# Designing a minibinder for a DinB-like protein

The target is a DinB-like domain-containing protein from Sporosarcina.

Target sequence: MGALQQFSMARGYTLGLVKRVDEQVWDAQPEGFSNTIRWNVGHIYSLTEDLLNRAMNDYPVDKLEWAEFFAPGTSPSTWPSTPPAKEELFAAMKDQGKRISQLTEQQLVHQLSTPISIGKFITMETAEEVLQFLTWHEGMHAGLIDGLLKVNK

Starting binder: MTEKEKIIAEFKRRLAEVAKKAKNKEEFEREFNKVFQEYRRKASKIDPKFNDTILAVAVKEFRERLPTFPN

Computed backbone of the complex, before any changes:
Amino acid sequence: MGALQQFSMARGYTLGLVKRVDEQVWDAQPEGFSNTIRWNVGHIYSLTEDLLNRAMNDYPVDKLEWAEFFAPGTSPSTWPSTPPAKEELFAAMKDQGKRISQLTEQQLVHQLSTPISIGKFITMETAEEVLQFLTWHEGMHAGLIDGLLKVNK
Amino acid sequence: MTEKEKIIAEFKRRLAEVAKKAKNKEEFEREFNKVFQEYRRKASKIDPKFNDTILAVAVKEFRERLPTFPN
């Protein structure tokens, strides 16, 4: 219950930031930044798809090919081809938010048969704990997006 | 061949079958995801790090086969 509300708040904040961004700003990489707004939006999306797919039996990965652009360890400098368009990323983020908003309490309390660890910092044992991590993760990257917007004004 | 190597080989064979049978991008994505989820669950039962290996294999296979569909 609370986890879905907090995720919805974080996604709403991200979508609000992204909605106002001009296309050429999406790929600006100021000195001191390792990536771009486009990468951060794609990274939020791709990691959320991956971890929810791992946490639940009934969450298929959409846009699996986007992991090549946005999975951990990728960057704009190593993109293999033309990345997804701003409109595609925005639509995908809205769709993902809708799919997540429809998760049931039964799906969220589902106990993972194999817990998910992020380094030695956290081990997650339920789908709800994974969603809580993803909410924090999105907030961190939304902060980076906001910073990139401010620097590129 | 190790158990992990056998699973990877089987996974790749199953993905190749999906690519041969799929008539369009939507069918390919749907059937690919079914096989992918099956092998992620198998990997997780053996070793959590193997789950990441299955993901890496899936991404490479998906990238290499997806451009062959007309849409």

Every structure and outcome here is a computational prediction, judged at the binding interface rather than measured.

## 1. D52→S

Problem: Is the binder mutant D52→S a weaker or stronger partner for the target than the baseline, the best design so far?

Solution: Apparently neither, by prediction. D52, in binder helix 3, forms a salt bridge with target R54, while serine makes no lasting contact. The bridge seems to add little, and the baseline stays.

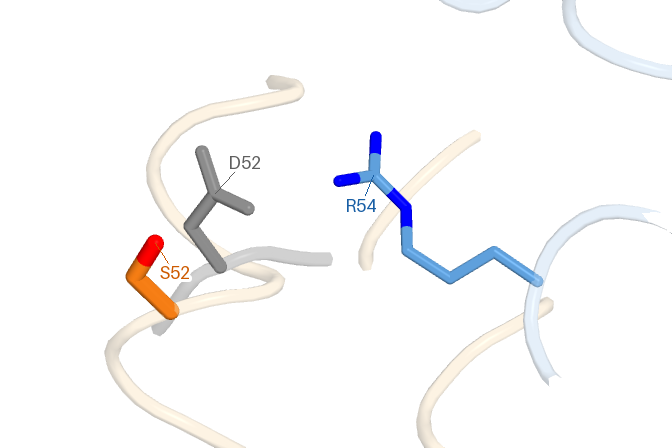
D52→S near target R54, with old side chains gray, new ones orange and target residues blue throughout the close-ups. Throughout, dashed lines are the polar contacts of just the one model drawn; the text follows the consensus of the predictions, so the two can differ.

## 2. S44→T and R63→K

Problem: Are S44→T and R63→K together deleterious to binding?

Solution: No, they are predicted to be neutral. In helix 2, threonine packs against target T114, replacing the backbone hydrogen bond made by S44. In helix 3, lysine preserves arginine's packing and salt bridge with target E68. Neither conservative mutation is kept.

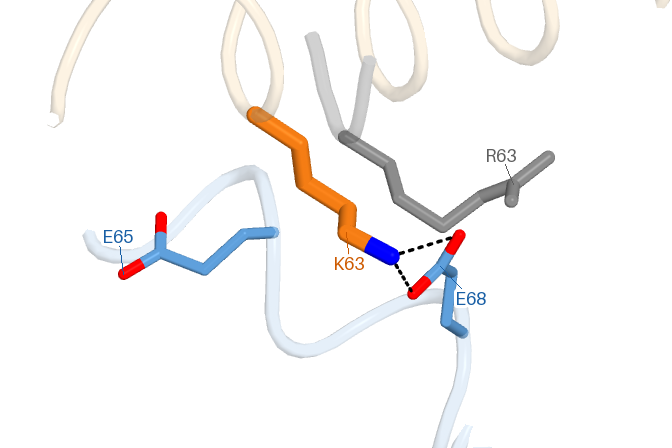
R63→K beside target E65 and E68.

## 3. R63→M

Problem: Predict the consequence of R63→M for target engagement.

Solution: Engagement is predicted to weaken. Methionine cannot form arginine's salt bridge with target E68, which may matter in this baseline. The mutant has no reliable bound structure, however, so the cause is uncertain. R63 stays.

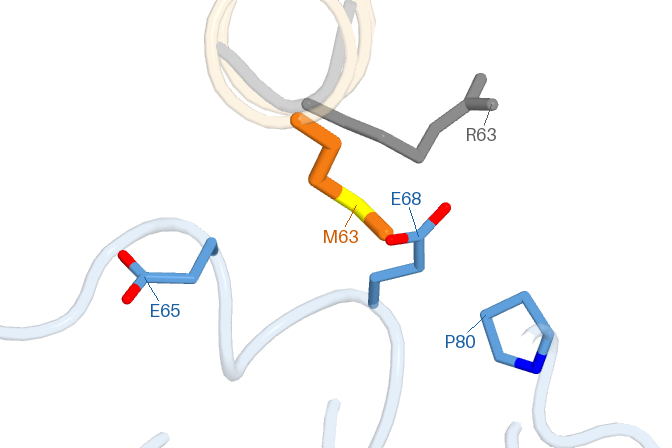
R63→M laid onto the baseline's pose, with target E65, E68 and P80.

## 4. L55→I and R63→V

Problem: Does combining L55→I with R63→V make a weaker or stronger partner?

Solution: Weaker, the prediction suggests. In the baseline, L55 of helix 3 grazes target D50 and L64, and R63 pairs with target E68. The mutant cannot be placed confidently, and neither mutation can be singled out. Both are dropped.

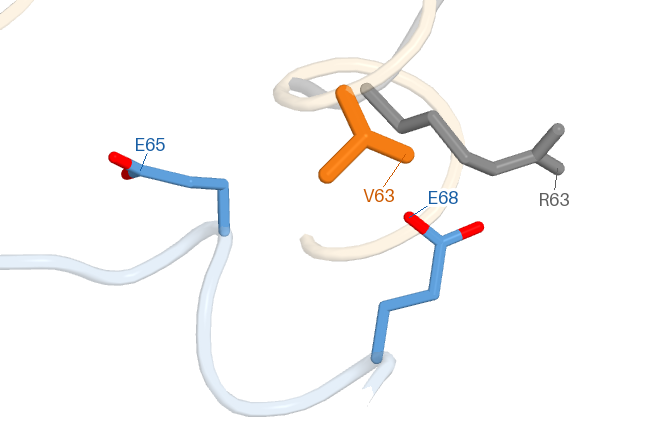
R63→V laid onto the baseline's pose, with target E65 and E68.

## 5. R41→L and V59→Y

Problem: Is the pair R41→L and V59→Y deleterious to binding?

Solution: Yes, it is predicted to be deleterious. R41 in helix 2 only brushes target N57, while V59 in helix 3 packs against target E68. Tyrosine might be too bulky there, but with two mutations and no dependable pose, that is a guess. The baseline stays.

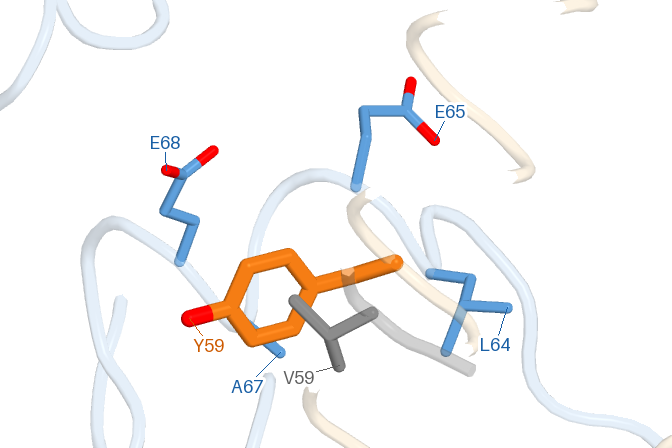
V59→Y among target L64, E65, A67 and E68.

## 6. Q37→S

Problem: Predict how Q37→S affects target engagement.

Solution: The model points to stronger engagement. Q37 in helix 2 skims target N53, M56, N57, Y59 and P60. The shorter serine hydrogen-bonds to target N53, and binder L55 now packs against target A67. One well-placed bond seems worth more than several glancing contacts. S37 joins the baseline.

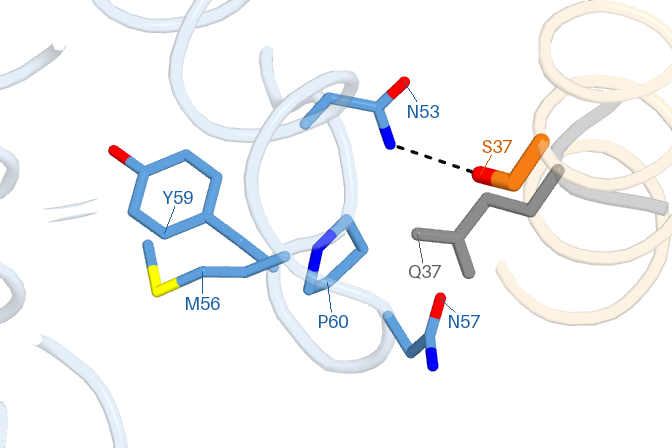
Q37→S near target N53, M56, N57, Y59 and P60.

## 7. L55→Y

Problem: Is the L55→Y mutant a weaker or stronger partner?

Solution: Stronger, it appears from the prediction. Leucine packs against target A67, whereas tyrosine also reaches D50 and L64. Its broad ring and polar tip plausibly suit this partly greasy, partly charged surface. Binder R40 also picks up a hydrogen bond to target N53, and binder V59 packs against target A67. Y55 is carried forward.

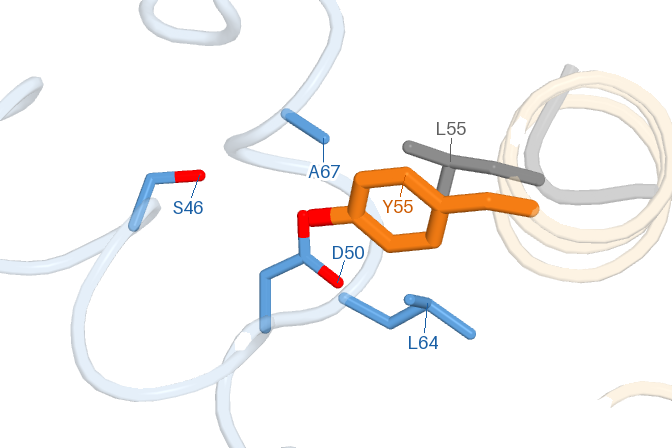
L55→Y with target S46, D50, L64 and A67.

## 8. S44→G

Problem: Is S44→G deleterious to binding?

Solution: No, its computed effect is neutral. In this baseline S44 packs against target T114, which glycine hardly reaches. The side chain seems dispensable, but removing it brings no gain, so S44 stays.

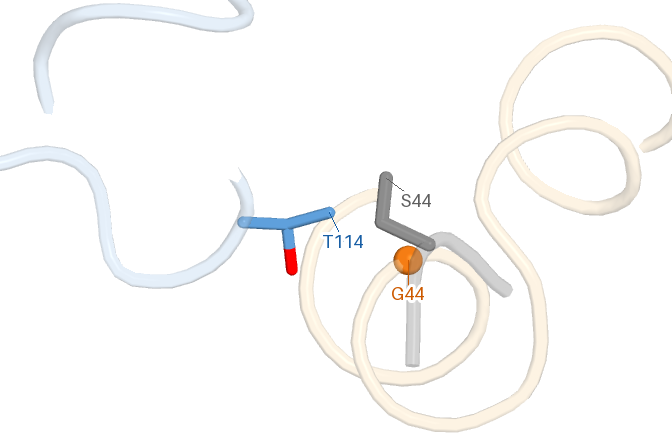
S44→G beside target T114.

## 9. S44→G and R63→V

Problem: Predict the consequence of S44→G with R63→V.

Solution: Stronger engagement is expected. G44 trades serine's packing for a backbone hydrogen bond to target T114. V63 gives up the salt bridge with target E68 but packs against both E65 and E68, while binder V59 loses its E68 contact.

Since S44→G alone is neutral, the gain appears to need valine, perhaps helped by glycine. Position 63 evidently need not be charged, although valine fares worse in mutant 4, with different neighbors. Both mutations enter the baseline.

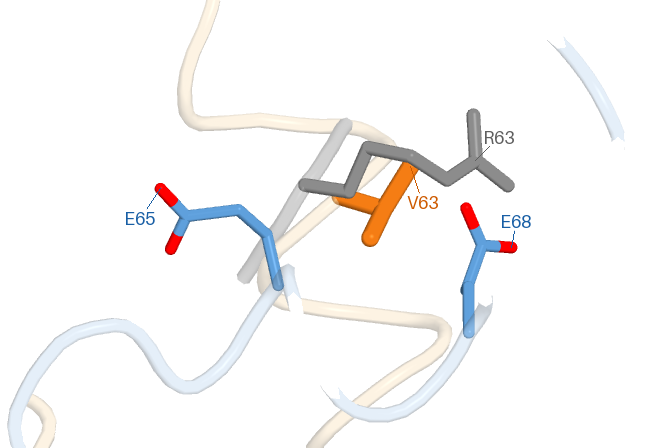
R63→V beside target E65 and E68.

## 10. D52→S

Problem: On the present baseline, does D52→S make a weaker or stronger partner?

Solution: Neither, according to the model. As in mutant 1, the salt bridge with target R54 disappears and nothing replaces it. Surrounding water may make this charge pair worth little. D52 stays.

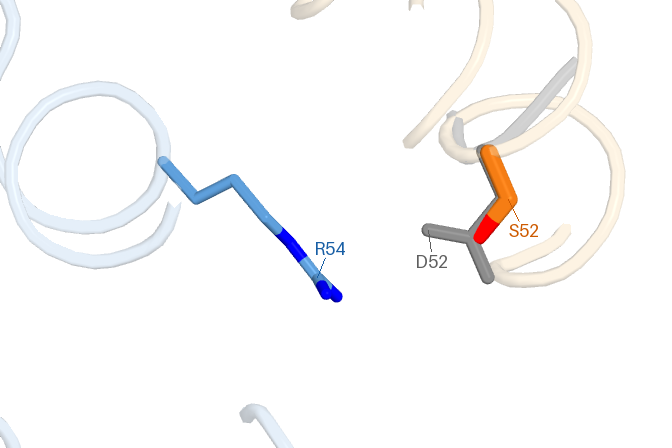
D52→S near target R54.

## 11. V59→A

Problem: Is V59→A deleterious to binding?

Solution: Yes, severely so in the prediction. Valine now packs against target L64 and A67, whereas alanine only grazes these and E68. Binder V63 also loses its packing on target E68. Removing two methyl groups probably leaves a gap in the hydrophobic contact, and V59 is retained.

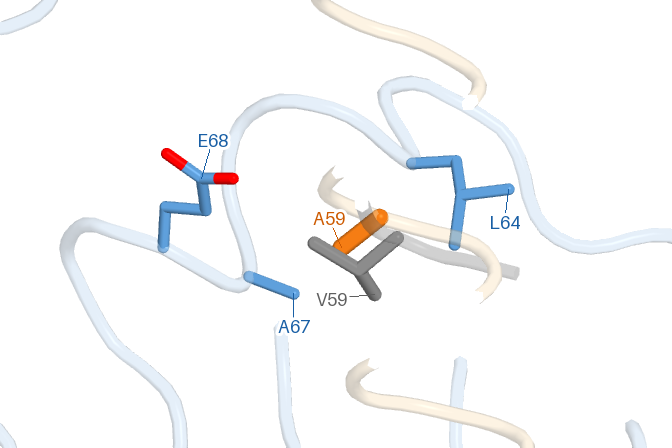
V59→A with target L64, A67 and E68.

## 12. A58→Y

Problem: Predict what A58→Y does to target engagement.

Solution: Engagement is predicted to be much weaker. A58 in helix 3 lightly touches target L64, and the tyrosine mutant yields no trustworthy pose. There may be no room for a ring, either against the target or within the binder. A58 stays.

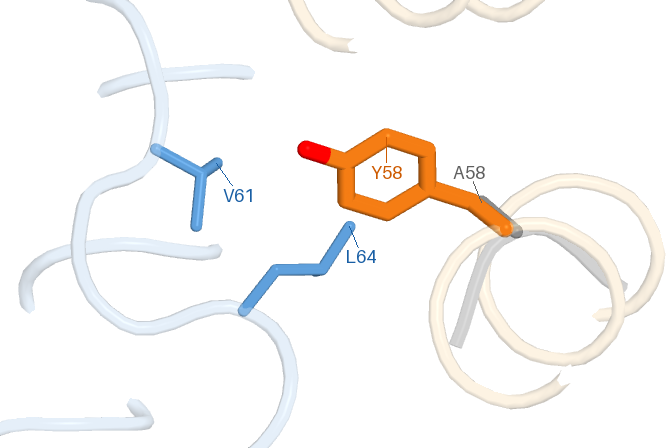
A58→Y laid onto the baseline's pose, with target V61 and L64.

## 13. F32→E and N33→Q

Problem: Do F32→E and N33→Q give a weaker or stronger partner?

Solution: Far weaker, by prediction. In helix 2, F32 packs against target L64, which glutamate scarcely contacts. Q33 keeps asparagine's packing on target P60 and hydrogen bond to the V61 backbone, and adds packing on V61. Putting a charge beside a hydrophobic patch is the likelier culprit, though neither mutation is tested alone. Both are dropped.

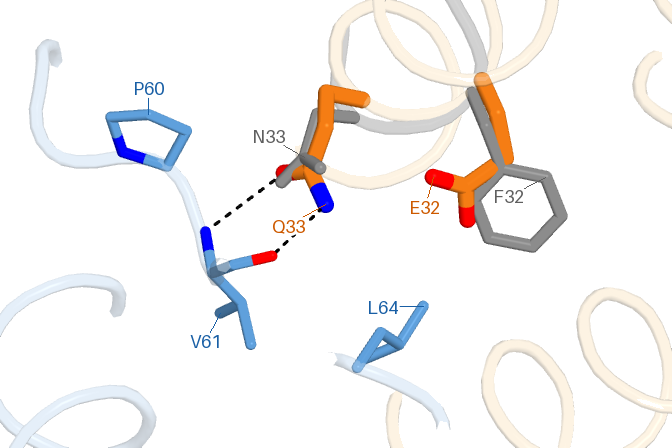
F32→E and N33→Q with target P60, V61 and L64.

## 14. F36→I and D52→W

Problem: Are F36→I and D52→W together deleterious to binding?

Solution: Yes, the model finds them deleterious. F36 in helix 2 packs against target V61, while isoleucine only brushes N53 and L64. Tryptophan exchanges the salt bridge with target R54 for faint contacts with D50, L51 and R54.

Binder R40 gains a hydrogen bond to the target D50 backbone and leaves R54, shedding both packing and a like-charge encounter. Binder P48 gains packing on target T114, and Y55 loses it on target A67. The serine mutants suggest the lost bridge is not the cause, but the blame cannot be divided between isoleucine and tryptophan. The baseline stays.

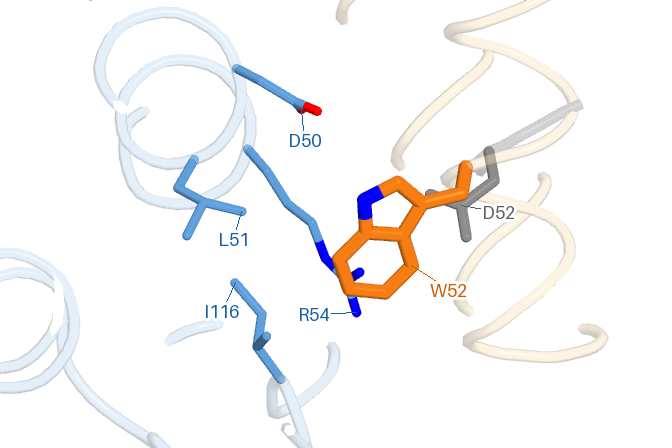
D52→W with target D50, L51, R54 and I116.

## 15. F36→L and E64→K

Problem: Predict the consequence of F36→L with E64→K.

Solution: Much stronger engagement is predicted. Leucine gives up phenylalanine's packing on target V61 and only skims N53, V61 and L64. Binder position 64, in helix 3, makes no stable contact before or after. Binder R40 gains a hydrogen bond to the target D50 backbone and eases its like-charge encounter with R54. Binder P48 packs against target T114, while Y55 leaves target A67.

Mutant 14 shows similar shifts, so these contacts do not explain the gain. Leucine may fit better, or lysine may complement the target's acidic surface from a distance. Both mutations join the baseline.

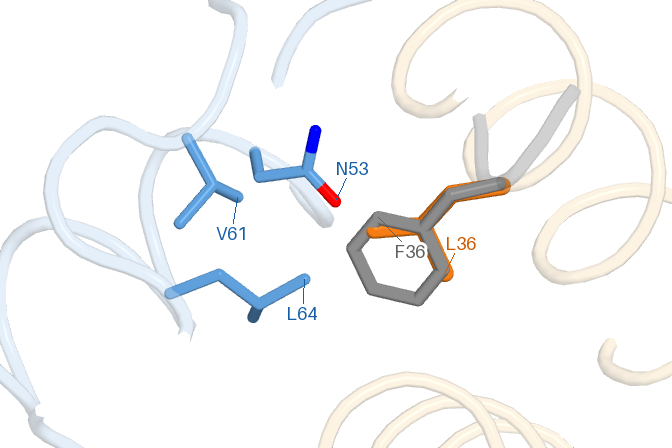
F36→L with target N53, V61 and L64.

## 16. K45→A

Problem: Is the K45→A mutant a weaker or stronger partner?

Solution: Apparently neither, as modelled. Lysine and alanine alike make only marginal contact with target T114, so this helix 2 side chain probably contributes little. K45 stays.

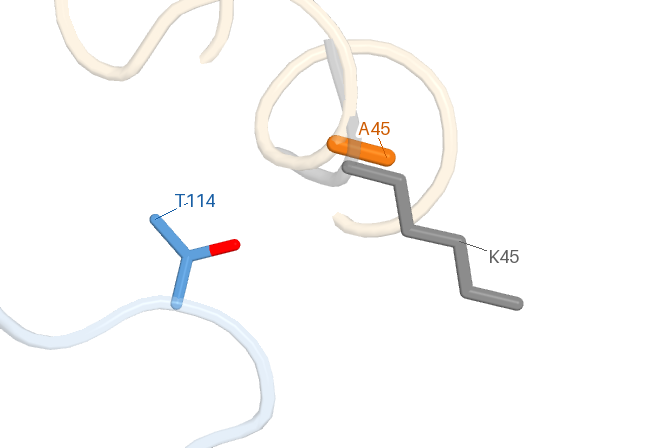
K45→A near target T114.

## 17. Y55→K

Problem: Is Y55→K deleterious to binding?

Solution: Yes, it is predicted to be highly deleterious. Tyrosine packs against target D50 and L64. Lysine keeps the L64 contact and forms a salt bridge with D50, but binder R40 loses its bond to the target D50 backbone and again sits near the like charge of R54. The new bridge seems a poor substitute for the ring, and Y55 stays.

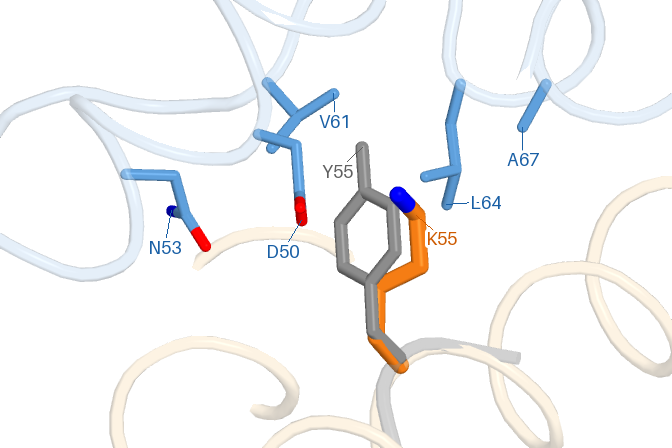
Y55→K with target D50, N53, V61, L64 and A67.

## 18. Y55→L

Problem: Predict how Y55→L affects target engagement.

Solution: Weaker engagement is expected. Leucine packs against target D50 but no longer against L64. Binder N33 and L36 gain packing on target V61 and L64 respectively, while R40 approaches the positive charge of target R54. As mutant 7 suggests, leucine seems too small to span this surface. Y55 stays.

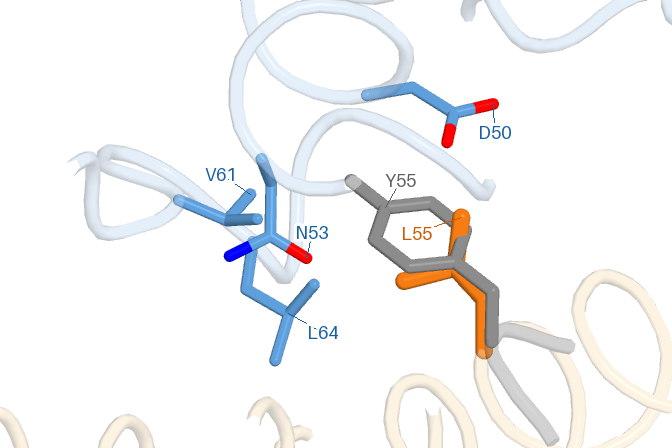
Y55→L with target D50, N53, V61 and L64.

## 19. Y55→N

Problem: Does Y55→N make a weaker or stronger partner?

Solution: Much weaker, the calculation suggests, and no convincing pose emerges. Small, polar asparagine presumably cannot reproduce tyrosine's packing across target D50 and L64. The baseline stays.

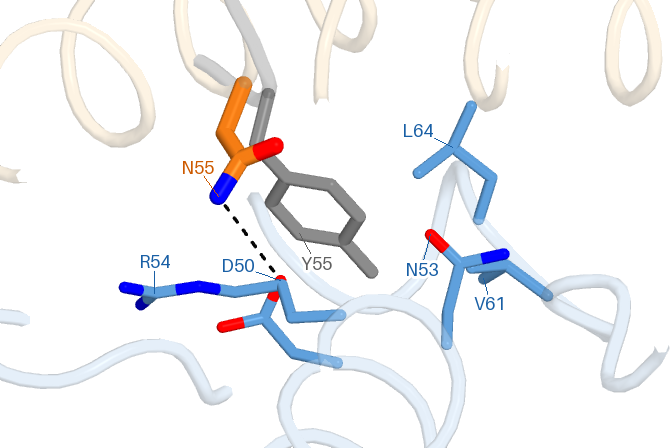
Y55→N with target D50, N53, R54, V61 and L64.

## The final design

Mutant 15 is the best design, carrying F36→L, Q37→S, S44→G, L55→Y, R63→V and E64→K. It is predicted to bind far better than the starting binder, with a confidently modelled interface.

Final binder: MTEKEKIIAEFKRRLAEVAKKAKNKEEFEREFNKVLSEYRRKAGKIDPKFNDTIYAVAVKEFVKRLPTFPN

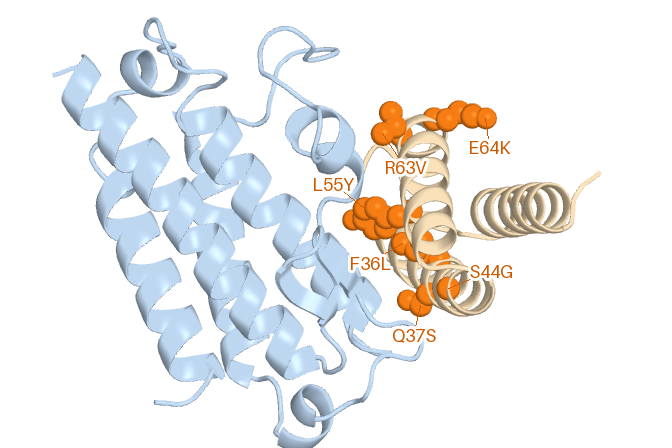
The final complex, with the target pale blue, the binder pale orange and side chains that differ from the start as orange spheres.

## What this target wants

The predictions favor hydrophobic cover around target L64, supplied by binder F32, Y55, V59 and F62. Tyrosine is the best residue tried at 55, spanning target D50 and L64, and valine suits 59, against target L64 and A67. Binder F62, V63 and L66 extend the packing to target E65, with V63 also reaching E68.

Polar contacts flank this patch. Binder N33 bonds to the target V61 backbone, R40 engages target D50 and N53, and the G44 backbone bonds to target T114, where P48 also packs. A small polar serine is favored at 37, and L36 with K64 is favored as a pair.

The predictions disfavor shrinking 55 or 59, placing lysine at 55 or tyrosine at 58, and probably putting a charge at 32. Salt bridges alone are a poor guide: those from binder 52 and 63 can be given up, and a new one from 55 does not make up for the lost ring.